Client: The target is small ribosomal subunit protein bS20 from Chloroflexota: MPAKKTHKQSVKRNERNHSVLSNTRSIVANARKDLASGDRDTAVESVRLAMRVLDRAVQKGILHKKNASRRKSRLAIHLNNM

The starting antibody Fv, numbered sequentially along each chain, is: VH: EVQLVQSGAEVKKPGSSVKVSCKASGYTPDRSPIHWVRQAPGQGLEWIGEIVADPNYKNYNQKFKDRATLTVDKSTSTAYMELSSLRSEDTAVYYCARELTSLFQPLGFDIWGQGTLVTVSS VL: DIQMTQSPSSVSASVGDRVTITCKASQGVSNRLAWYQQKPGKSPKLLIYAASNLASGVPSRFSDSGSGTDFTLTISSLQPEDFATYFCQQLKSWLFTFGGGTKVEIK

Co-folded model of the target and the binder:
């Protein structure tokens, strides 16, 4: 059943992509919250994780490279201005 | 003194599961990755996955994704790796390791647990 | 996925010798490469990170050269405590793969 197997693999990939993207958005949002809090030590750790998940999303083909780079740059600038 | 101290050696039968513990001391592991790596006798190193407890983030080597489960108990600073449906080729020393990282990238694994030998035999 | 090919698999050397170990990546890894030393019965010890930085407490006789796909670990003058197995690791991809290892043995 080639068509059934291909459809099941496509559904499985789509579900994985939504999970990774949702996790990425949550982690970036948490980093922004920590940046706004003024606690630099916590913000550094949250931003570091956000950088990681953005890079992972690009490697998996879920997020465009330039989109991720723009988000990483904005996080880094905010952290440097603290 | 930063340390990762692992649970003792285990002997398991095929088809069973094993859960290895890794207690962190000397630092707060909640927001940094803990990695799991195994080494079969006389073989190289194989990365299993990583976990960050807060916020919850996991990344698995696809080879192990269906059988490996990584967790952290934050109250005890203890990470766990559970591997199910064990086979003889799962016989290995299992290590936990702390990531050395910069703001932008992982740099390497700078602190390793002492290793836990898991032997899978009939 | 990025495969790491390490050579030689073993080398026999005498104290004082210059030893080189190579590590080749199937794709470019930039400077995202680490080297580890492992003695029998012990866990790996980080030697070099980011392809050029010595980890804390590592003697200066250890060095790395190369970038991208080809990396070389050099021990400039082998000491008795350097007989061990050495591994490279790439940290560019989110499947952190290791080389197969190089065992350095006393001649």
């Amino acid at each position: 059943m080639p068509a059934k197997k291909t459809h099941k693999q496509s559904v499985k990939r789509n579900e994985r992509n939504h999970s990774v993207l949702s996790n990425t958005r949550s982690i970036v949002a948490n980093a922004r919250k920590d940046l706004a809090s003024g606690d630099r030590d916590t913000a550094v750790e949250s931003v570091r994780l956000a950088m990681r998940v953005l890079d992972r999303a690009v490697q998996k083909g879920i997020l465009h490279k330039k989109n991720a780079s723009r988000r990483k740059s904005r996080l880094a600038i905010h952290l440097n201005n603290m | 003194e930063v340390q990762l101290v692992q649970s003792g050696a285990e002997v398991k039968k095929p088809g069973s599961s094993v859960k290895v513990s890794c207690k962190a001391s000397g630092y707060t592991p909640d927001r940094s990755p803990i990695h799991w790596v195994r080494q079969a006798p006389g073989q190289g190193l194989e990365w299993i996955g990583e976990i960050v407890a807060d916020p919850n983030y996991k990344n698995y080597n696809q080879k192990f994704k269906d059988r490996a489960t990584l967790t952290v108990d934050k109250s005890t600073s203890t990470a766990y790796m559970e591997l199910s449906s064990l086979r003889s080729e799962d016989t290995a020393v299992y290590y936990c390791a702390r990531e050395l990282t910069s703001l932008f990238q992982p740099l390497g694994f700078d602190i390793w647990g002492q290793g836990t030998l898991v032997t899978v035999s009939s | 996925d990025i495969q790491m090919t390490q050579s030689p698999s073993s080398v026999s050397a005498s104290v004082g010798d210059r030893v080189t170990i190579t590590c080749k990546a199937s794709q470019g890894v930039s400077n995202r490469l680490a080297w580890y030393q492992q003695k029998p019965g012990k866990s790996p010890k980080l030697l070099i990170y980011a392809a050029s930085n010595l980890a804390s407490g590592v003697p200066s006789r250890f060095s790395d050269s190369g970038s991208g796909t080809d990396f070389t670990l050099t021990i400039s003058s082998l000491q008795p405590e350097d007989f061990a197995t050495y591994f490279c690791q790439q940290l560019k991809s989110w499947l952190f793969t290791f080389g197969g290892g190089t065992k350095v043995e006393i001649k």

Consultant: All structures and effects here are model predictions, untested by experiment.

Client: What does heavy F104Y do?

Consultant: The modelled interface is essentially unchanged, so the baseline stays. Either ring rests against target M51, which heavy L103 now also touches. The added hydroxyl brings no evident benefit.

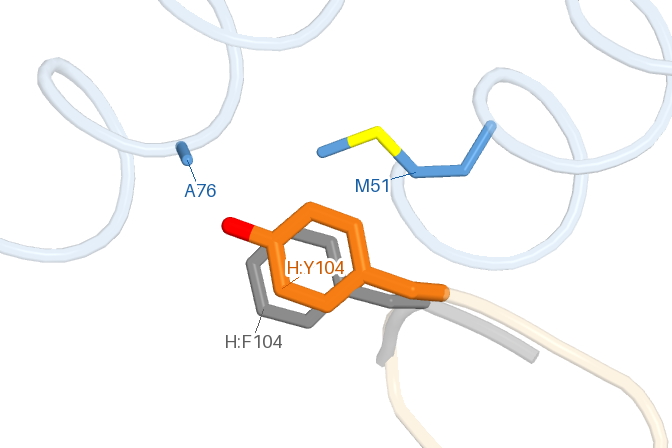
Heavy F104Y beside target M51 and A76, with the old side chain gray, the new one orange and target residues blue. Each close-up shows one of several predicted models, with close polar atoms joined by dashes; a bond that most other predictions lack is treated as absent in the text.

Client: And heavy P33K?

Consultant: It is predicted to destabilize the complex. The proline only grazes target R52, and the mutant cannot be placed reliably. A longer side chain may fit poorly here, or the loop may need proline's rigidity.

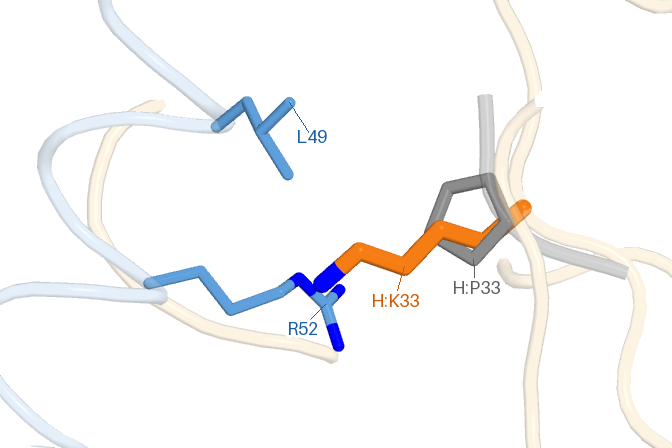
Heavy P33K, overlaid on the earlier design's pose, near target L49 and R52.

Client: What about heavy S102T/light W94E?

Consultant: The calculation disfavors the pair. In the baseline, heavy S102 has a backbone hydrogen bond with target R48, while light W94 lies against target R52, D55, R56 and Q59, hydrogen-bonding to the last. The mutant's contacts are uncertain. Losing the broad ring may hurt, but neither substitution is isolated.

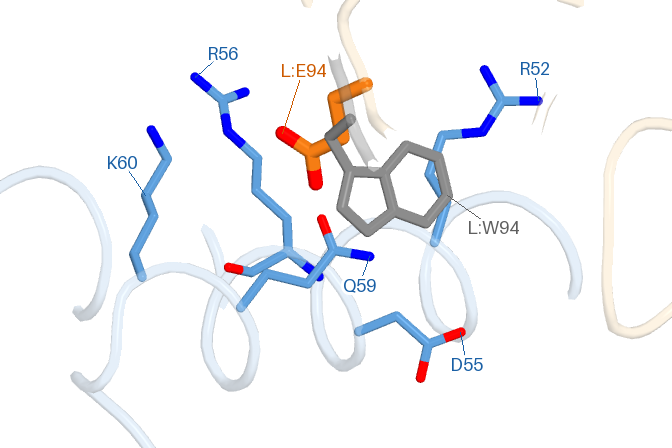
Light W94E with target R52, D55, R56, Q59 and K60.

Client: How does heavy L103W fare?

Consultant: The modelled interface deteriorates sharply. The leucine sits among target V47, R48 and L79, and no dependable arrangement emerges with tryptophan. This largely nonpolar patch may lack room for a double ring.

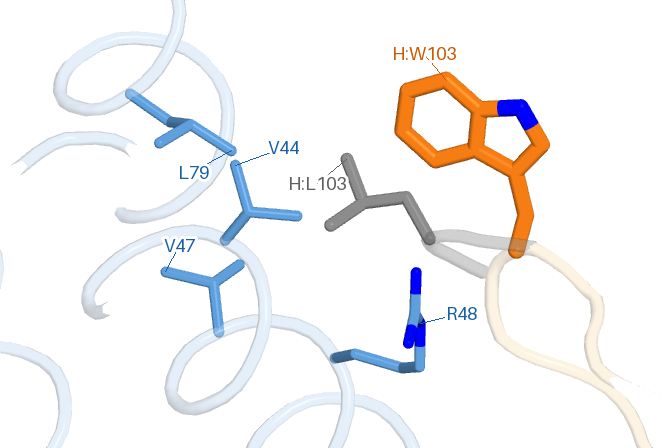
Heavy L103W with target V44, V47, R48 and L79.

Client: And light W94R?

Consultant: It is strongly disfavored by the calculation. The mutant's position is unresolved, but it puts a positive charge where tryptophan meets target R52 and R56, so repulsion and lost packing are plausible causes.

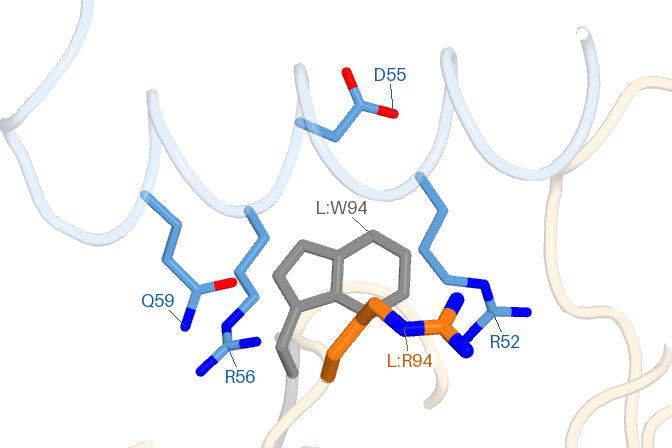
Light W94R, overlaid on the earlier design's pose, near target R52, D55, R56 and Q59.

Client: What about light W94M?

Consultant: The calculation is about neutral, and the baseline keeps tryptophan. Methionine still covers target R52, R56 and Q59, with a backbone hydrogen bond to Q59, but loses D55. Elsewhere, heavy R31 gains a salt bridge to target E45. A sizeable uncharged side chain apparently suffices without a ring.

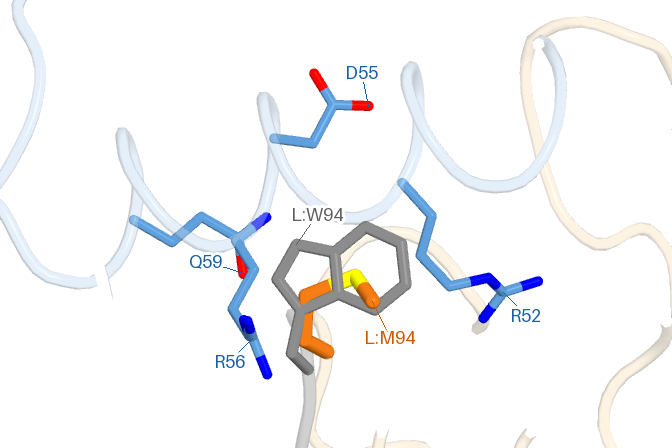
Light W94M with target R52, D55, R56 and Q59.

Client: What happens with heavy S102A/L103Y?

Consultant: This mutant is predicted to destabilize the complex greatly. It alters residues that meet target V47, R48 and L79, and its own contacts cannot be assigned. Tyrosine may crowd the leucine's site, as suspected for tryptophan, though the alanine could contribute.

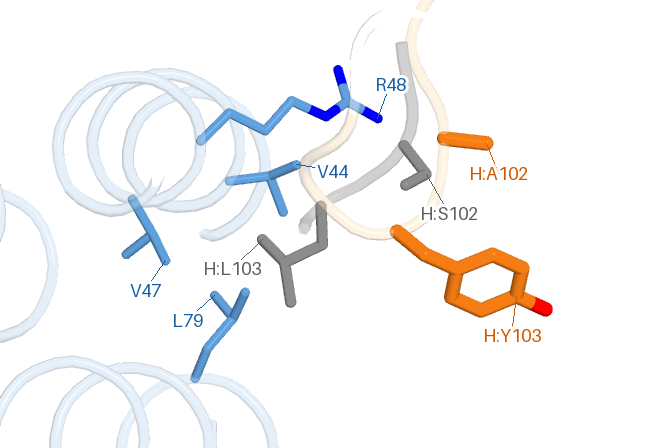
Heavy S102A/L103Y with target V44, V47, R48 and L79.

Client: And heavy N56S?

Consultant: The modelled interface improves, and this becomes the baseline. Both asparagine and serine have a backbone hydrogen bond with target N23 from this position in CDR-H2, so the contacts do not explain the gain.

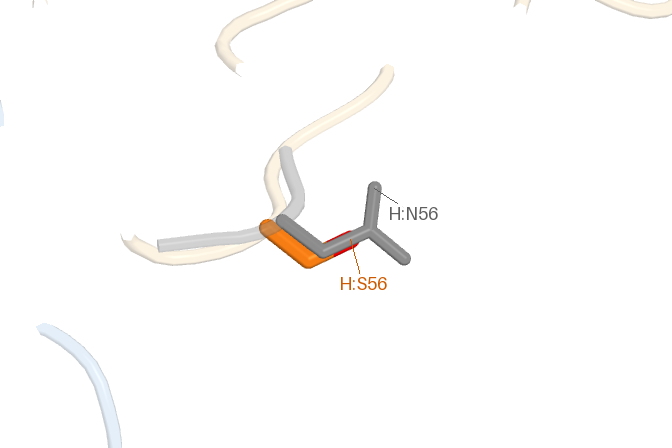
Heavy N56S, with no target residue close enough to be drawn.

Client: What does heavy P33E do?

Consultant: The calculation strongly disfavors it. An acid might seem suited to nearby target R52, yet no trustworthy placement results. Since both lysine and glutamate fare poorly, proline's compact shape or backbone constraint probably matters more than charge.

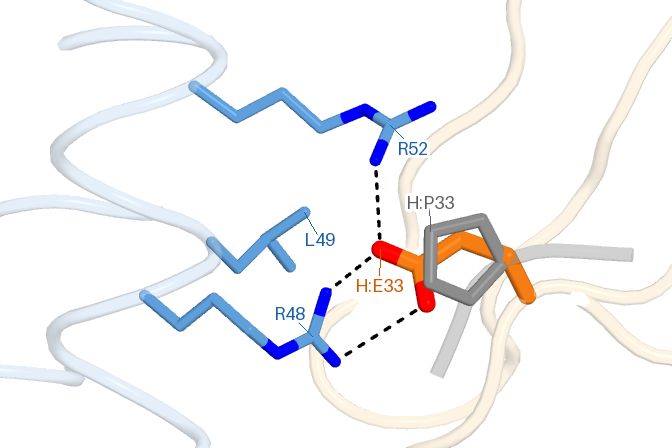
Heavy P33E with target R48, L49 and R52.

Client: How about heavy R31Y?

Consultant: The modelled interface deteriorates badly. In the baseline, this CDR-H1 arginine forms salt bridges with target D34 and E45 and a hydrogen bond with S46. The mutant's geometry is uncertain, but tyrosine cannot offer those acids a positive charge, which likely explains the loss.

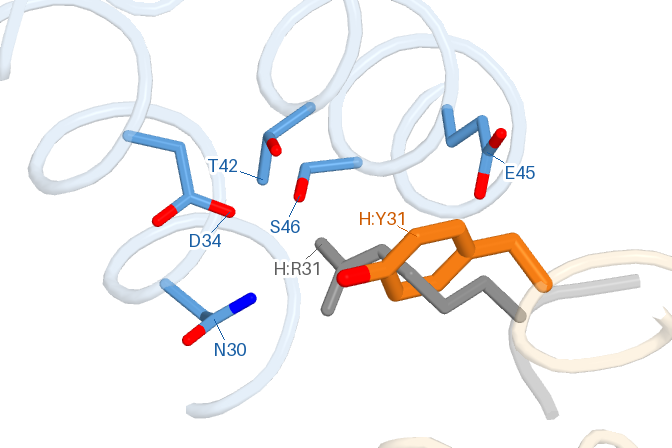
Heavy R31Y, overlaid on the earlier design's pose, near target N30, D34, T42, E45 and S46.

Client: And heavy Y57D/N59E?

Consultant: The pair is predicted to stabilize the complex and joins the baseline. Heavy Y57 lies against target I27, L49, R52, V53 and R56. Aspartate keeps I27 and L49, gives up R52 and V53, hydrogen-bonds to N23 and forms a salt bridge with R56. Heavy E59 retains the asparagine's packing against target R56 and adds salt bridges to R56 and K60.

Meanwhile, heavy P33 settles against target R52, and heavy S56 and K58 lose their backbone hydrogen bonds with target N23 and R56, respectively. Matching this basic surface with acids plausibly outweighs the losses, though neither substitution can be credited alone.

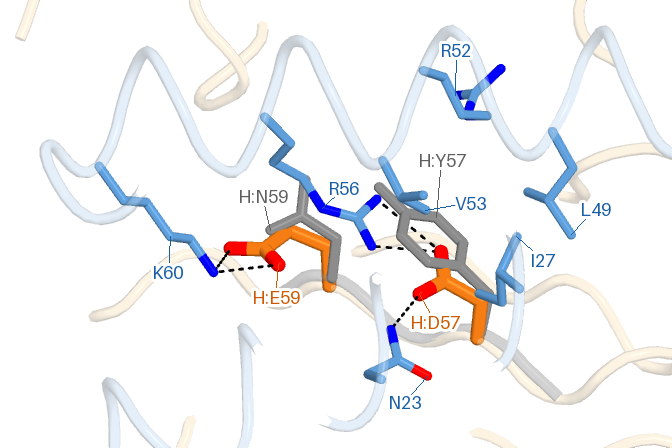
Heavy Y57D/N59E with target N23, I27, L49, R52, V53, R56 and K60.

Client: What about heavy S102E/light W94D?

Consultant: That combination is heavily disfavored by the calculation. In the baseline, heavy S102 only brushes target R48, while light W94 covers target R52 and R56 and has a backbone hydrogen bond with Q59. The mutant yields no reliable structure. A short acid may be unable to replace tryptophan's packing even beside arginines, but the heavy-chain substitution could also be responsible.

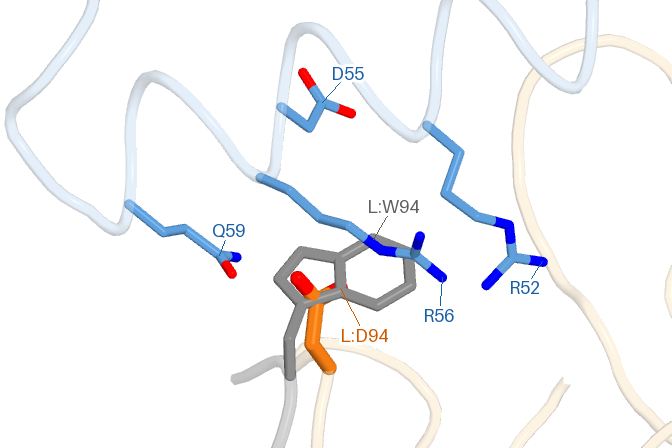
Light W94D with target R52, D55, R56 and Q59.

Client: How does heavy R31N/L103E do?

Consultant: It is predicted to destabilize the complex severely. Heavy R31 pairs with target D34, and heavy L103 nestles against target V47, M51 and L79. The new contacts are unknown. Removing a salt-bridging charge and putting an acid on a hydrophobic patch could both be costly, and their effects cannot be separated.

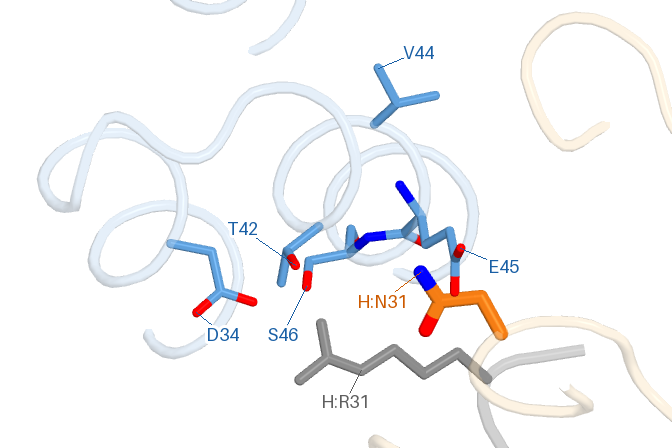
Heavy R31N, overlaid on the earlier design's pose, near target D34, T42, V44, E45 and S46.

Client: And heavy S56I?

Consultant: The modelled interface holds about steady, so serine stays. Serine skims target N23 and I27, and isoleucine skims only N23. The extra hydrophobic bulk seems to find little to rest against.

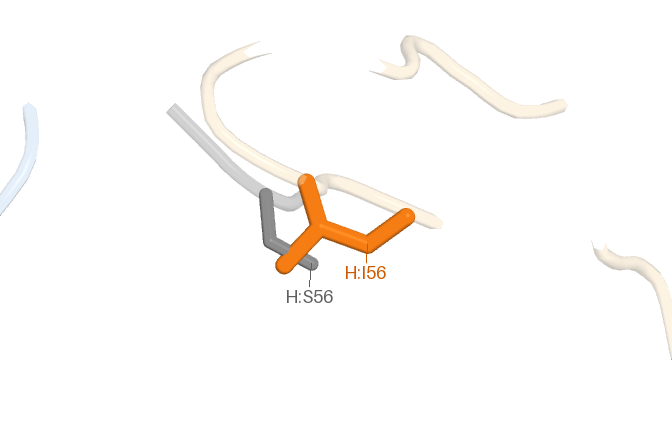
Heavy S56I, with no target residue near enough to be shown.

Client: What does heavy T101S do?

Consultant: The calculation favors it, and it enters the baseline. Both residues lean on target R48 from CDR-H3. Serine keeps the hydroxyl and drops a methyl group, but the contacts do not reveal why that helps.

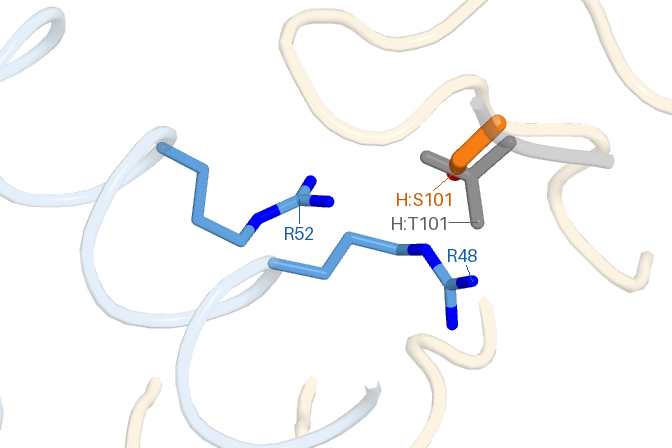
Heavy T101S with target R48 and R52.

Client: How about heavy F104M?

Consultant: Predicted stability is much the same, and phenylalanine is retained. The ring touches target M51 and A76, whereas methionine touches M51 and K72. Together with the tyrosine mutant, this suggests that several large side chains can cover M51.

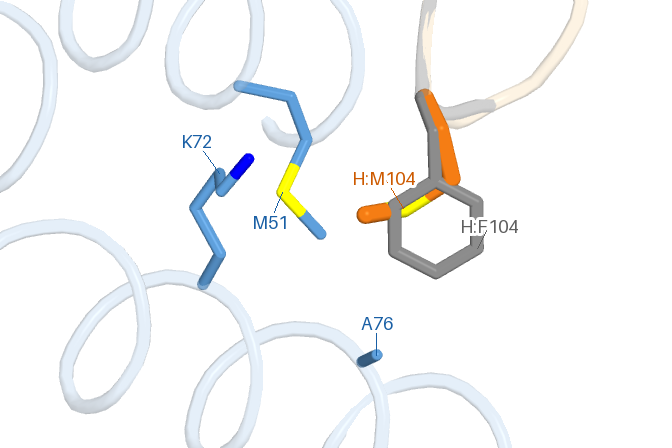
Heavy F104M with target M51, K72 and A76.

Client: And heavy P55S?

Consultant: The modelled interface deteriorates. Proline rests against target L49, while serine makes no consistent contact with the target. Light W94 gains packing against target Q59, apparently too little to offset the lost nonpolar contact or a looser loop.

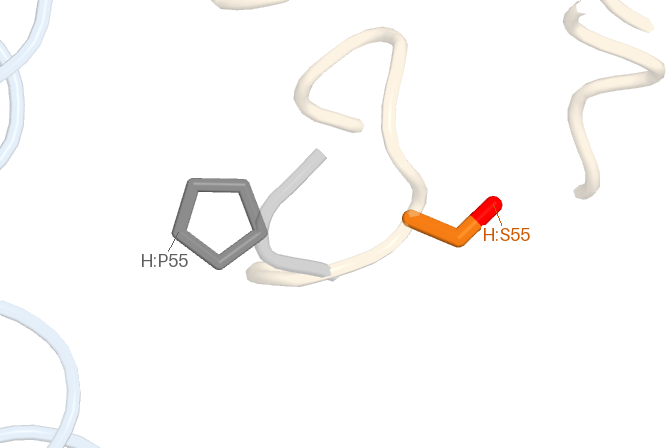
Heavy P55S, with the old binder overlaid on the new pose and no target residue close enough to be drawn.

Client: Which design is best overall?

Consultant: The one carrying heavy N56S/Y57D/N59E/T101S, which the calculation strongly favors over the start and whose interface is modelled with confidence. Its sequence is: VH: EVQLVQSGAEVKKPGSSVKVSCKASGYTPDRSPIHWVRQAPGQGLEWIGEIVADPSDKEYNQKFKDRATLTVDKSTSTAYMELSSLRSEDTAVYYCARELSSLFQPLGFDIWGQGTLVTVSS VL: DIQMTQSPSSVSASVGDRVTITCKASQGVSNRLAWYQQKPGKSPKLLIYAASNLASGVPSRFSDSGSGTDFTLTISSLQPEDFATYFCQQLKSWLFTFGGGTKVEIK

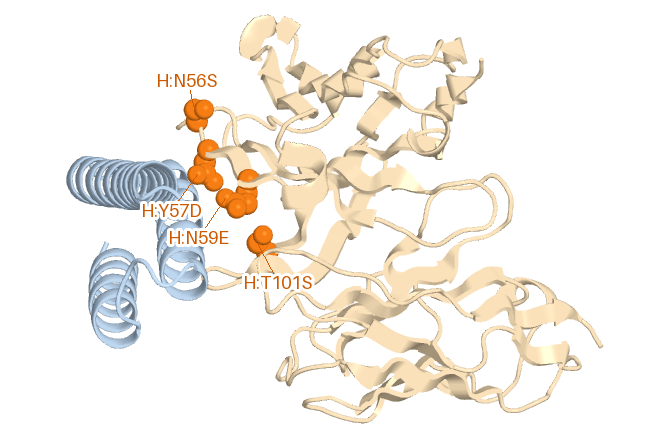
The whole final complex, with the target pale blue, the binder pale orange and side chains that differ from the start as orange spheres.

Client: What does this target want from a binder?

Consultant: The predictions favor matched charges around well-fitted nonpolar contacts on the target's helices. Acids at heavy 57 and 59 face target R56, with the latter also reaching K60. Heavy E50 and E99 pair with target R52, although no mutant probes them. Target D34 calls for the opposite charge, supplied by heavy R31.

For packing, the calculation prefers leucine at heavy 103 against target V47, M51 and L79, and prolines at heavy 33 and 55 against target R52 and L49, respectively. Heavy 104 accepts phenylalanine, tyrosine or methionine, and light 94 accepts tryptophan or methionine. Serine suits heavy 56 and 101 for unclear reasons, with isoleucine comparable at 56.

The predictions argue against replacing heavy R31 or either proline, putting a bulky ring or probably an acid at heavy 103, and placing a charge at light 94, though the evidence on acids there comes from paired substitutions. A nearby target arginine is not enough reason to add an acid where the existing residue's shape may matter more.